A minibinder against a Cronobacter phage tail assembly protein

A lone cysteine sits in a loop at the binding site of this Cronobacter phage tail assembly protein, among glutamates and hydrophobic side chains. All structures and binding outcomes here are in silico predictions, not measurements.

Target: MTQTNENTVTLVNPVKRGEQEISTITVIKPNAGTLRGVGLAALATCEVDALIKVLPRMTYPNLTEQEVIALELPDLMALAGKVVGFLSPTSEA

Starting design: SNNMSPEERERVNESLNLKDKAALMVMLNLALSILRSGSLRLMRKFLRRVDEEYVVRKFRRYMSPEEARRAERALRSIRRQMERKVRAAQ

Here is the predicted structure of the unmutated complex.
């Protein structure tokens, strides 16, 4: 699947859900609904509160806010990088 | 006074995927946001996980000399402020 590698993050510290362990997260391109209630400027500057609200909407599997808050810093930064990548100046067609 | 071995530190910092200028700007913006959030938990994670020397090498690799100097000063200032807040809370 071609889209998953560019927008996929392998977590340094997997998220545990009972018997499940999530080690790979795909970040999904946002639409207007995804961004509702989140300031674009706040997200573009990686404000932590904005990331906590938007990442549950932009991740597959969908993370909860509590899971985002608990992420280790390398993992949060990797996910934030993907989010900002979708907000950057237009990529090629 | 870092508890991680040099190899662990390098591996953790490599996972930040600081492979271009855009990634470095994300890291700086997130660092500033962590500081401004007041979250001591995230500040401690940042100070422990992000190696200043590693990041400075990446600034110099992916930015012009003038941009790299500005980024280095910004990172150092953010780290000093985080350190002060973490100490004040102990």
């Amino acid at each position: 699947m071609t889209q998953t590698n560019e927008n996929t993050v392998t977590l340094v510290n997997p998220v545990k859900r009972g018997e499940q362990e999530i080690s790979t997260i795909t970040v999904i391109k946002p639409n207007a609904g995804t961004l509702r209630g989140v300031g674009l400027a706040a997200l573009a500057t990686c404000e932590v509160d904005a990331l906590i609200k938007v990442l549950p909407r932009m991740t597959y599997p969908n993370l909860t806010e509590q899971e985002v808050i608990a992420l280790e810093l390398p993992d949060l930064m990797a996910l934030a990088g993907k989010v900002v990548g979708f907000l950057s100046p237009t990529s090629e067609a | 006074s870092n508890n991680m071995s040099p190899e662990e530190r390098e591996r953790v910092n490599e996972s930040l995927n600081l492979k271009d200028k855009a990634a470095l700007m994300v890291m700086l913006n997130l660092a500033l946001s962590i500081l401004r959030s007041g979250s001591l938990r995230l500040m401690r994670k940042f100070l422990r996980r992000v190696d200043e020397e590693y990041v400075v090498r990446k600034f110099r690799r992916y930015m012009s000399p003038e941009e790299a100097r500005r980024a280095e000063r910004a990172l150092r200032s953010i780290r000093r402020q985080m350190e002060r807040k973490v100490r004040a809370a102990q």

The 90-residue binder meets the target through its first three helices. Each variant is built on and compared with the reference, the best design so far, which changes only where stated.

1. p.Ser33Val replaces a helix 2 serine that hydrogen-bonds to the backbone of target Cys46 and Val48 and rests against Glu47. The variant is likely to bind far less avidly than the reference. No reliable pose emerges, plausibly because valine has no hydroxyl to offer that backbone.

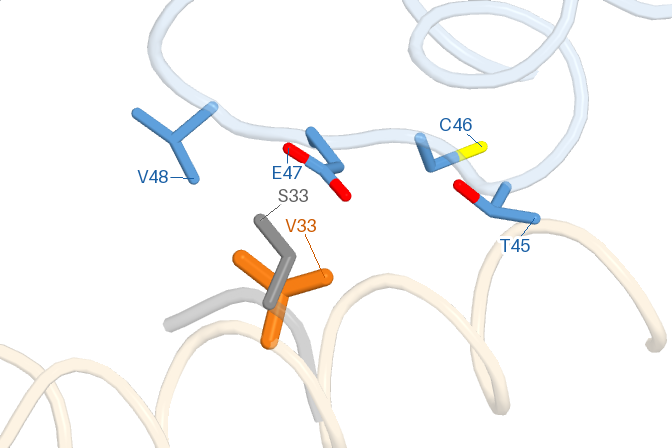
p.Ser33Val beside target Cys46, Glu47 and Val48, with the old side chain gray, the new one orange and target residues blue. Throughout, dashed lines are the polar contacts of just the one model drawn; only those that persist from model to model count as bonds in the text.

2. p.Met27Gln changes a helix 2 residue lying against target Met77. Binding probably deteriorates. The pose is uncertain; an amide may be a poorer partner for methionine than another nonpolar side chain.

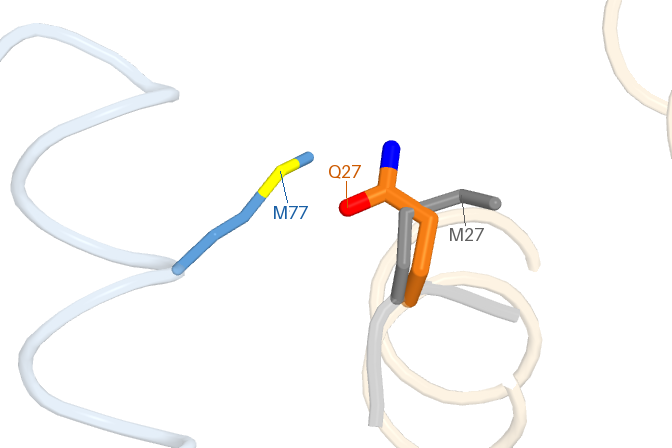
p.Met27Gln beside target Met77.

3. p.Leu30Tyr alters the helix 2 leucine that contacts target Cys46, Leu76 and Met77. According to the prediction, the variant binds far worse. It cannot be placed reliably, suggesting that this hydrophobic patch does not accommodate a bulky ring with a hydroxyl.

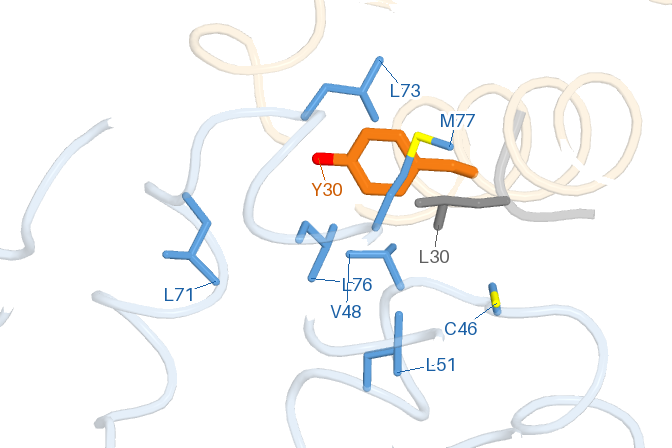
p.Leu30Tyr among target Cys46, Val48, Leu76 and Met77.

4. p.Leu16Phe + p.Ser33Val + p.Arg49Trp spans three helices. Leu16 contacts target Pro74 and Met77, Ser33 bonds to the target backbone, and Arg49 pairs with target Glu72 while touching Pro74. Relative to the reference, the combination makes a much poorer predicted binder. No dependable pose results. The serine replacement is damaging alone, so the other two cannot be judged.

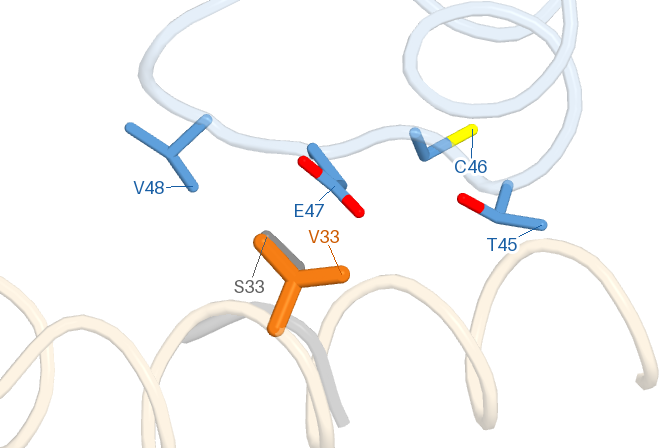
p.Ser33Val beside target Thr45 through Val48.

5. p.Val26Phe enlarges a helix 2 residue nestled against target Cys46, Ala80, Gly81 and Val84. The takeaway is that predicted binding deteriorates. The arrangement is unresolved, though a rigid ring may fit badly so close to the target helix.

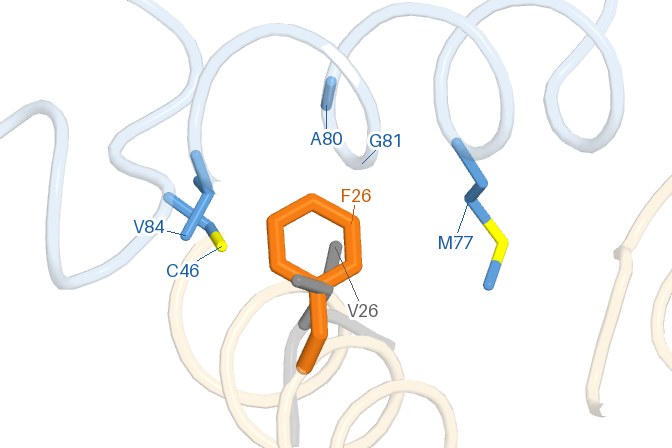
p.Val26Phe near target Cys46, Ala80, Gly81 and Val84.

6. p.Phe46Tyr adds a hydroxyl to the helix 3 ring resting on target Leu73. The variant is likely to bind much less avidly. There is no trustworthy pose; the hydroxyl may be buried without a partner.

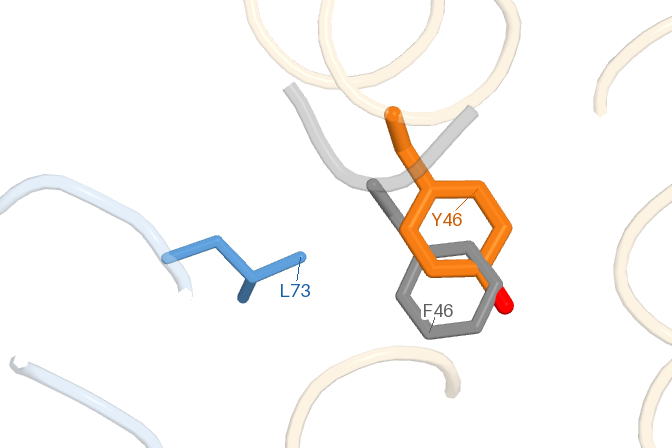
p.Phe46Tyr beside target Leu73, overlaid on the earlier pose.

7. p.Arg61Glu reverses a charge in helix 4, at a position with no persistent target contact. Binding probably improves greatly, and this variant becomes the reference. The glutamate makes no persistent contact either, so the contacts do not explain the gain. An effect on the arginine-rich binder's own fold or charge balance is conceivable.

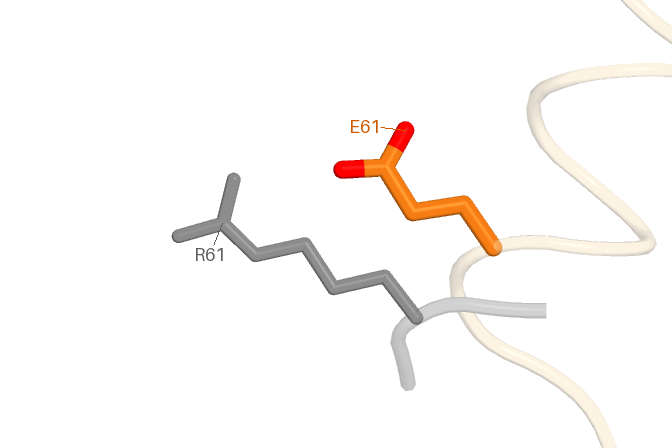
p.Arg61Glu, with no target residue close enough to draw.

8. p.Leu42Val + p.Phe46Leu + p.Arg49Leu reworks helix 3. In the reference, Leu42 contacts target Val48, the other two contact Leu73, and Arg49 also pairs with Glu72. The prediction has this variant binding far worse. Binder Leu46 still reaches target Leu73, but Val42 and Leu49 lose steady contact. Binder Lys45 picks up the Glu72 salt bridge and loses its bond to the Leu71 backbone. Shorter side chains probably leave this face undersupported.

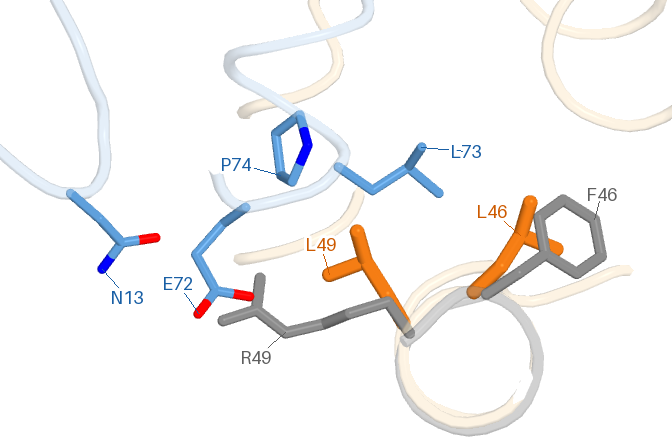
p.Arg49Leu and p.Phe46Leu near target Glu72, Leu73 and Pro74.

9. p.Leu16Tyr + p.Lys45Val + p.Val50Phe replaces a leucine on target Pro74, a lysine bonded to the backbone of Ala70 and Leu71, and a loop valine that grazes Leu73. The expected result is a much poorer binder. With no firm pose, the lost lysine bonds and the two added rings are all possible causes.

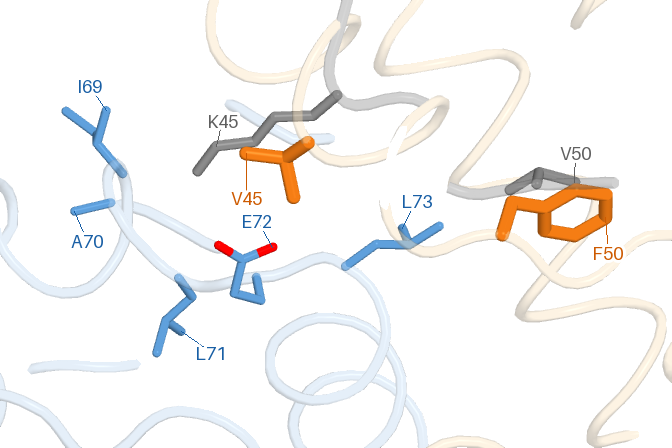
p.Lys45Val and p.Val50Phe near target Ile69 through Leu73.

10. In p.Ser15Leu + p.Leu30Glu + p.Arg49Phe, the old serine brushes target Val12 and Pro74, the leucine covers Cys46, Leu76 and Met77, and the arginine engages Glu72 and Leu73. The takeaway is a steep fall in predicted binding. The pose is undetermined. A carboxylate in the hydrophobic patch is a likely liability, though not isolated here.

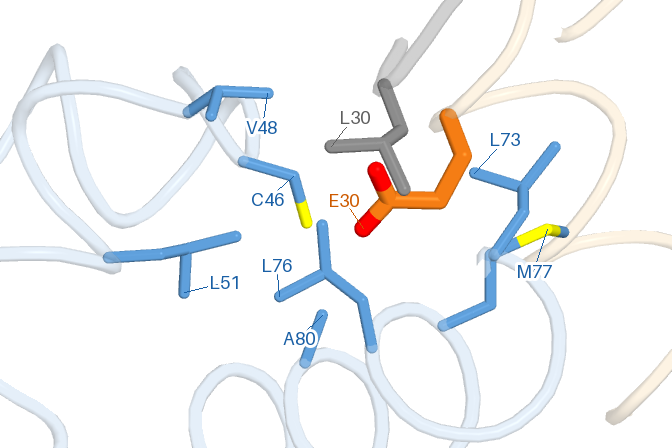
p.Leu30Glu among target Cys46, Leu76 and Met77.

11. p.Asn29Met + p.Arg41Leu + p.Lys45Trp removes an asparagine against target Thr45 and Cys46, an arginine skimming Ile69 and Ala70, and the lysine bonded to the Ala70 and Leu71 backbone. The variant is likely to bind far less avidly. No convincing complex forms, perhaps because three hydrophobic residues cannot supply the polar interactions this edge favors.

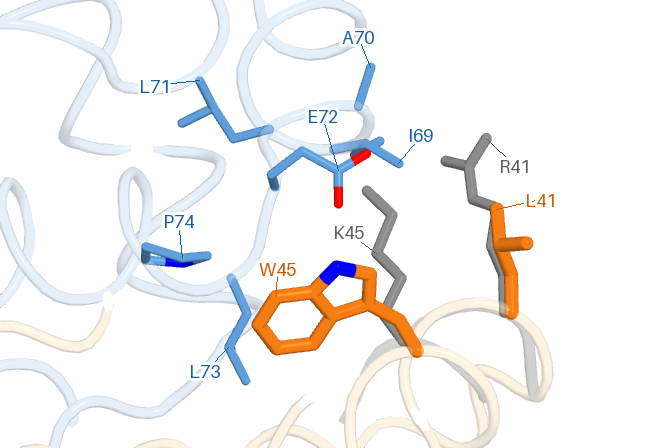
p.Lys45Trp and p.Arg41Leu near target Ile69 through Glu72, overlaid on the earlier pose.

12. p.Ser15Ala + p.Met27Ala + p.Lys45Glu changes the serine near target Val12 and Pro74, the methionine on Met77, and the same backbone-bonding lysine. Binding probably deteriorates. Both alanines touch the target only lightly, and binder Leu30 loses Leu76. Glu45 bonds to the target's Leu73 backbone but lies against the like-charged Glu72. Repulsion and thinner packing may outweigh new contacts from binder Val26 to Val84 and Arg49 to Pro74.

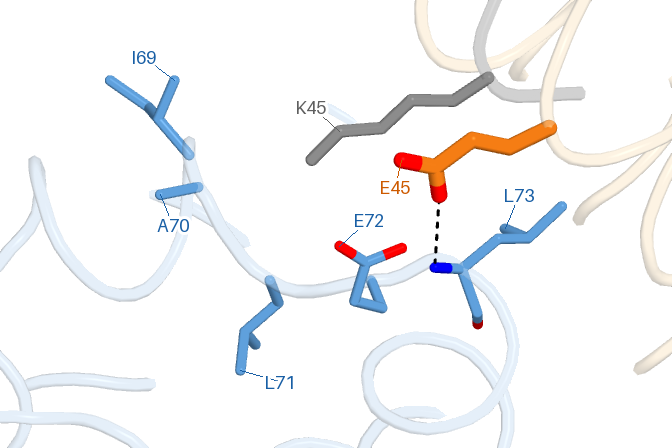
p.Lys45Glu beside target Leu71, Glu72 and Leu73.

13. p.Leu30Thr + p.Ile34Thr + p.Arg49Gln replaces the leucine on target Cys46, Leu76 and Met77, an isoleucine just reaching Val48 and Leu73, and the arginine on Glu72 and Leu73. According to the prediction, the variant binds far worse. It has no reliable pose; two small, polar threonines may strip away too much hydrophobic surface.

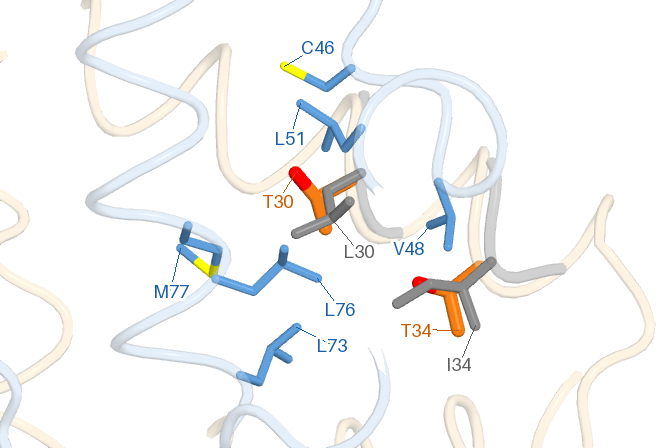
p.Leu30Thr and p.Ile34Thr near target Val48, Leu73 and Leu76.

14. p.Arg49Gln alone replaces the arginine that pairs with target Glu72 and leans on Leu73. Relative to the reference, it makes a far better predicted binder and is carried forward with Glu61. The glutamine lies against both target residues, hydrogen-bonding to Glu72 and to the Leu73 backbone. Binder Ser15 gains contact with Pro74 and Lys45 with Leu73, while Phe46 loosens from Leu73. A shorter amide apparently suits this loop better than a salt bridge, which points to the threonines as the trouble in variant 13.

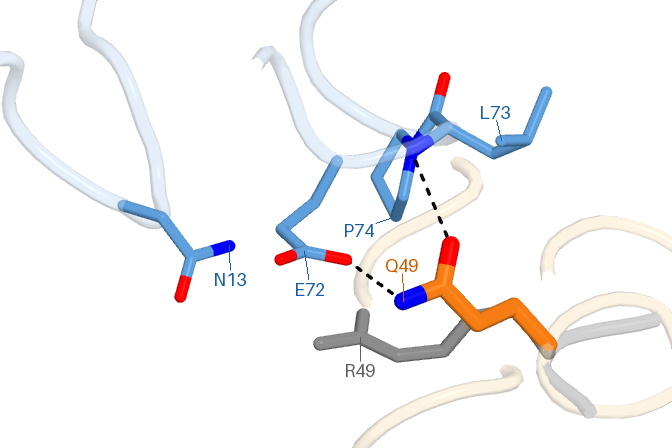
p.Arg49Gln beside target Glu72, Leu73 and Pro74.

15. p.Leu30Glu + p.Leu42Ala + p.Lys45Asn changes the leucine on target Cys46, Leu76 and Met77, the leucine on Val48, and the lysine now touching Leu73 and bonded to the Leu71 backbone. The takeaway is that predicted binding drops sharply. No credible pose remains, consistent with losing two hydrophobic supports and the lysine's reach together.

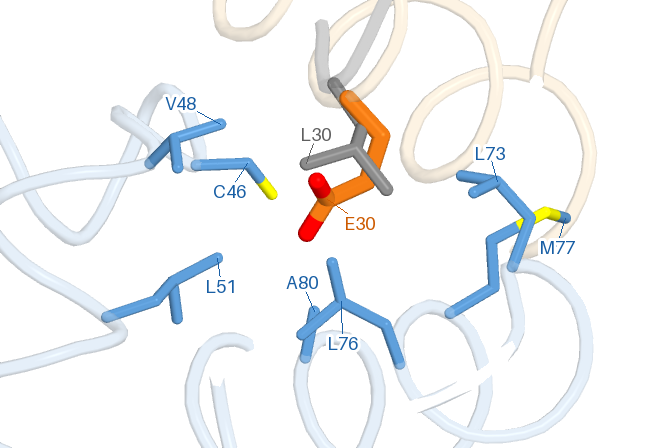
p.Leu30Glu among target Cys46, Leu76 and Met77, overlaid on the earlier pose.

16. p.Leu18Glu + p.Leu30Val + p.Phe46Leu alters a loop leucine grazing target Met77, the leucine on Cys46, Leu76 and Met77, and the ring now only brushing Leu73. The variant is likely to bind much less avidly. Glu18 makes no steady contact, Val30 keeps only Met77, and binder Ser15 and Leu16 lose their packing on the target. Binder Leu46 and Ile34 do settle on Leu73, but this apparently cannot offset the losses.

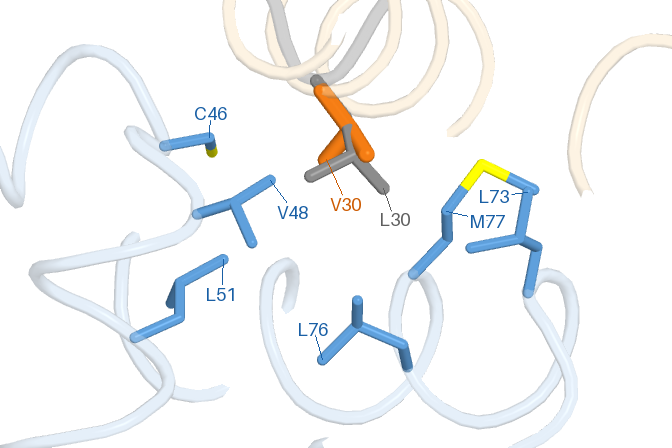
p.Leu30Val near target Cys46, Leu76 and Met77.

17. In p.Leu16Ile + p.Ser33Val + p.Arg48His, the old leucine contacts target Pro74 and Met77, the serine touches Glu47 and bonds to the Val48 backbone, and the arginine pairs with Glu72. Binding probably deteriorates severely. The pose is again uncertain, and the missing serine hydroxyl could account for that by itself.

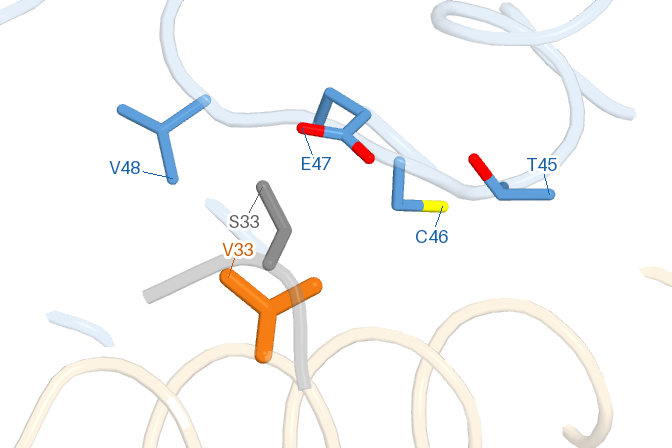
p.Ser33Val near target Cys46, Glu47 and Val48.

18. p.Val12Met + p.Ala23Thr + p.Val26Gln changes two residues without steady target contacts, in helices 1 and 2, and the valine on target Cys46, Ala80 and Gly81. According to the prediction, the variant binds better, and it becomes the reference. Met12 reaches target Pro74, Thr23 grazes Met77, and Gln26 keeps Cys46 while bonding to the Met77 backbone. Binder Leu30 and Ile34 gain Val48 and Phe46 regains Leu73, whereas Leu16 and Leu30 leave Met77 and Asn29 leaves Cys46. The new hydrogen bond and proline contact may both help, but neither is isolated.

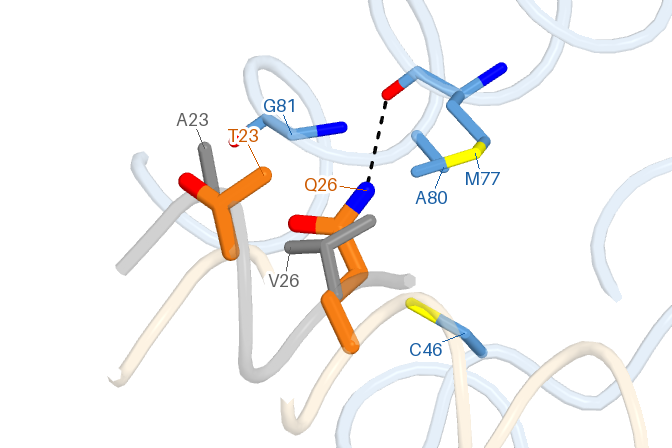
p.Val26Gln and p.Ala23Thr near target Cys46, Met77, Ala80 and Gly81.

The best design overall is variant 18, carrying p.Val12Met + p.Ala23Thr + p.Val26Gln + p.Arg49Gln + p.Arg61Glu. It is predicted to bind far better than the start, with a confidently modelled interface.

Final design: SNNMSPEERERMNESLNLKDKATLMQMLNLALSILRSGSLRLMRKFLRQVDEEYVVRKFREYMSPEEARRAERALRSIRRQMERKVRAAQ

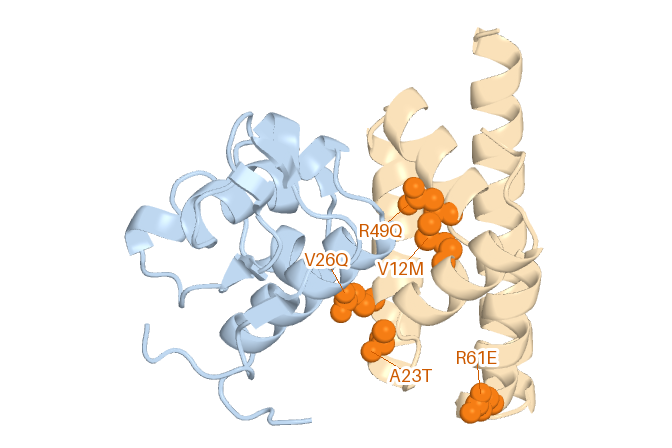
The final complex, with the target pale blue, the binder pale orange and side chains that differ from the start as orange spheres.

The predictions favor a hydrophobic center ringed by hydrogen bonds to the target backbone. In the center, they favor binder Leu30 against target Val48 and Leu76, Met27 on Met77, and Phe46 on Leu73. Binder Ile34 and Leu42 also cover Val48, while Met12, Ser15 and Leu16 gather on Pro74. Around the rim, they favor a small hydroxyl at binder position 33 for the Val48 backbone, lysine at 45 for the Ile69 to Leu71 backbone, and glutamine at 49 for Glu72 and the Leu73 backbone. Gln26, bonded to the Met77 backbone, is supported only in combination, and Glu61 helps without steady target contact.

The clearest things to avoid, each disfavored alone, are valine at binder position 33, tyrosine at 30 or 46, phenylalanine at 26 and glutamine at 27. Smaller or charged residues at 30 and any replacement of Lys45 also fare poorly in the predictions, though only in company with other changes.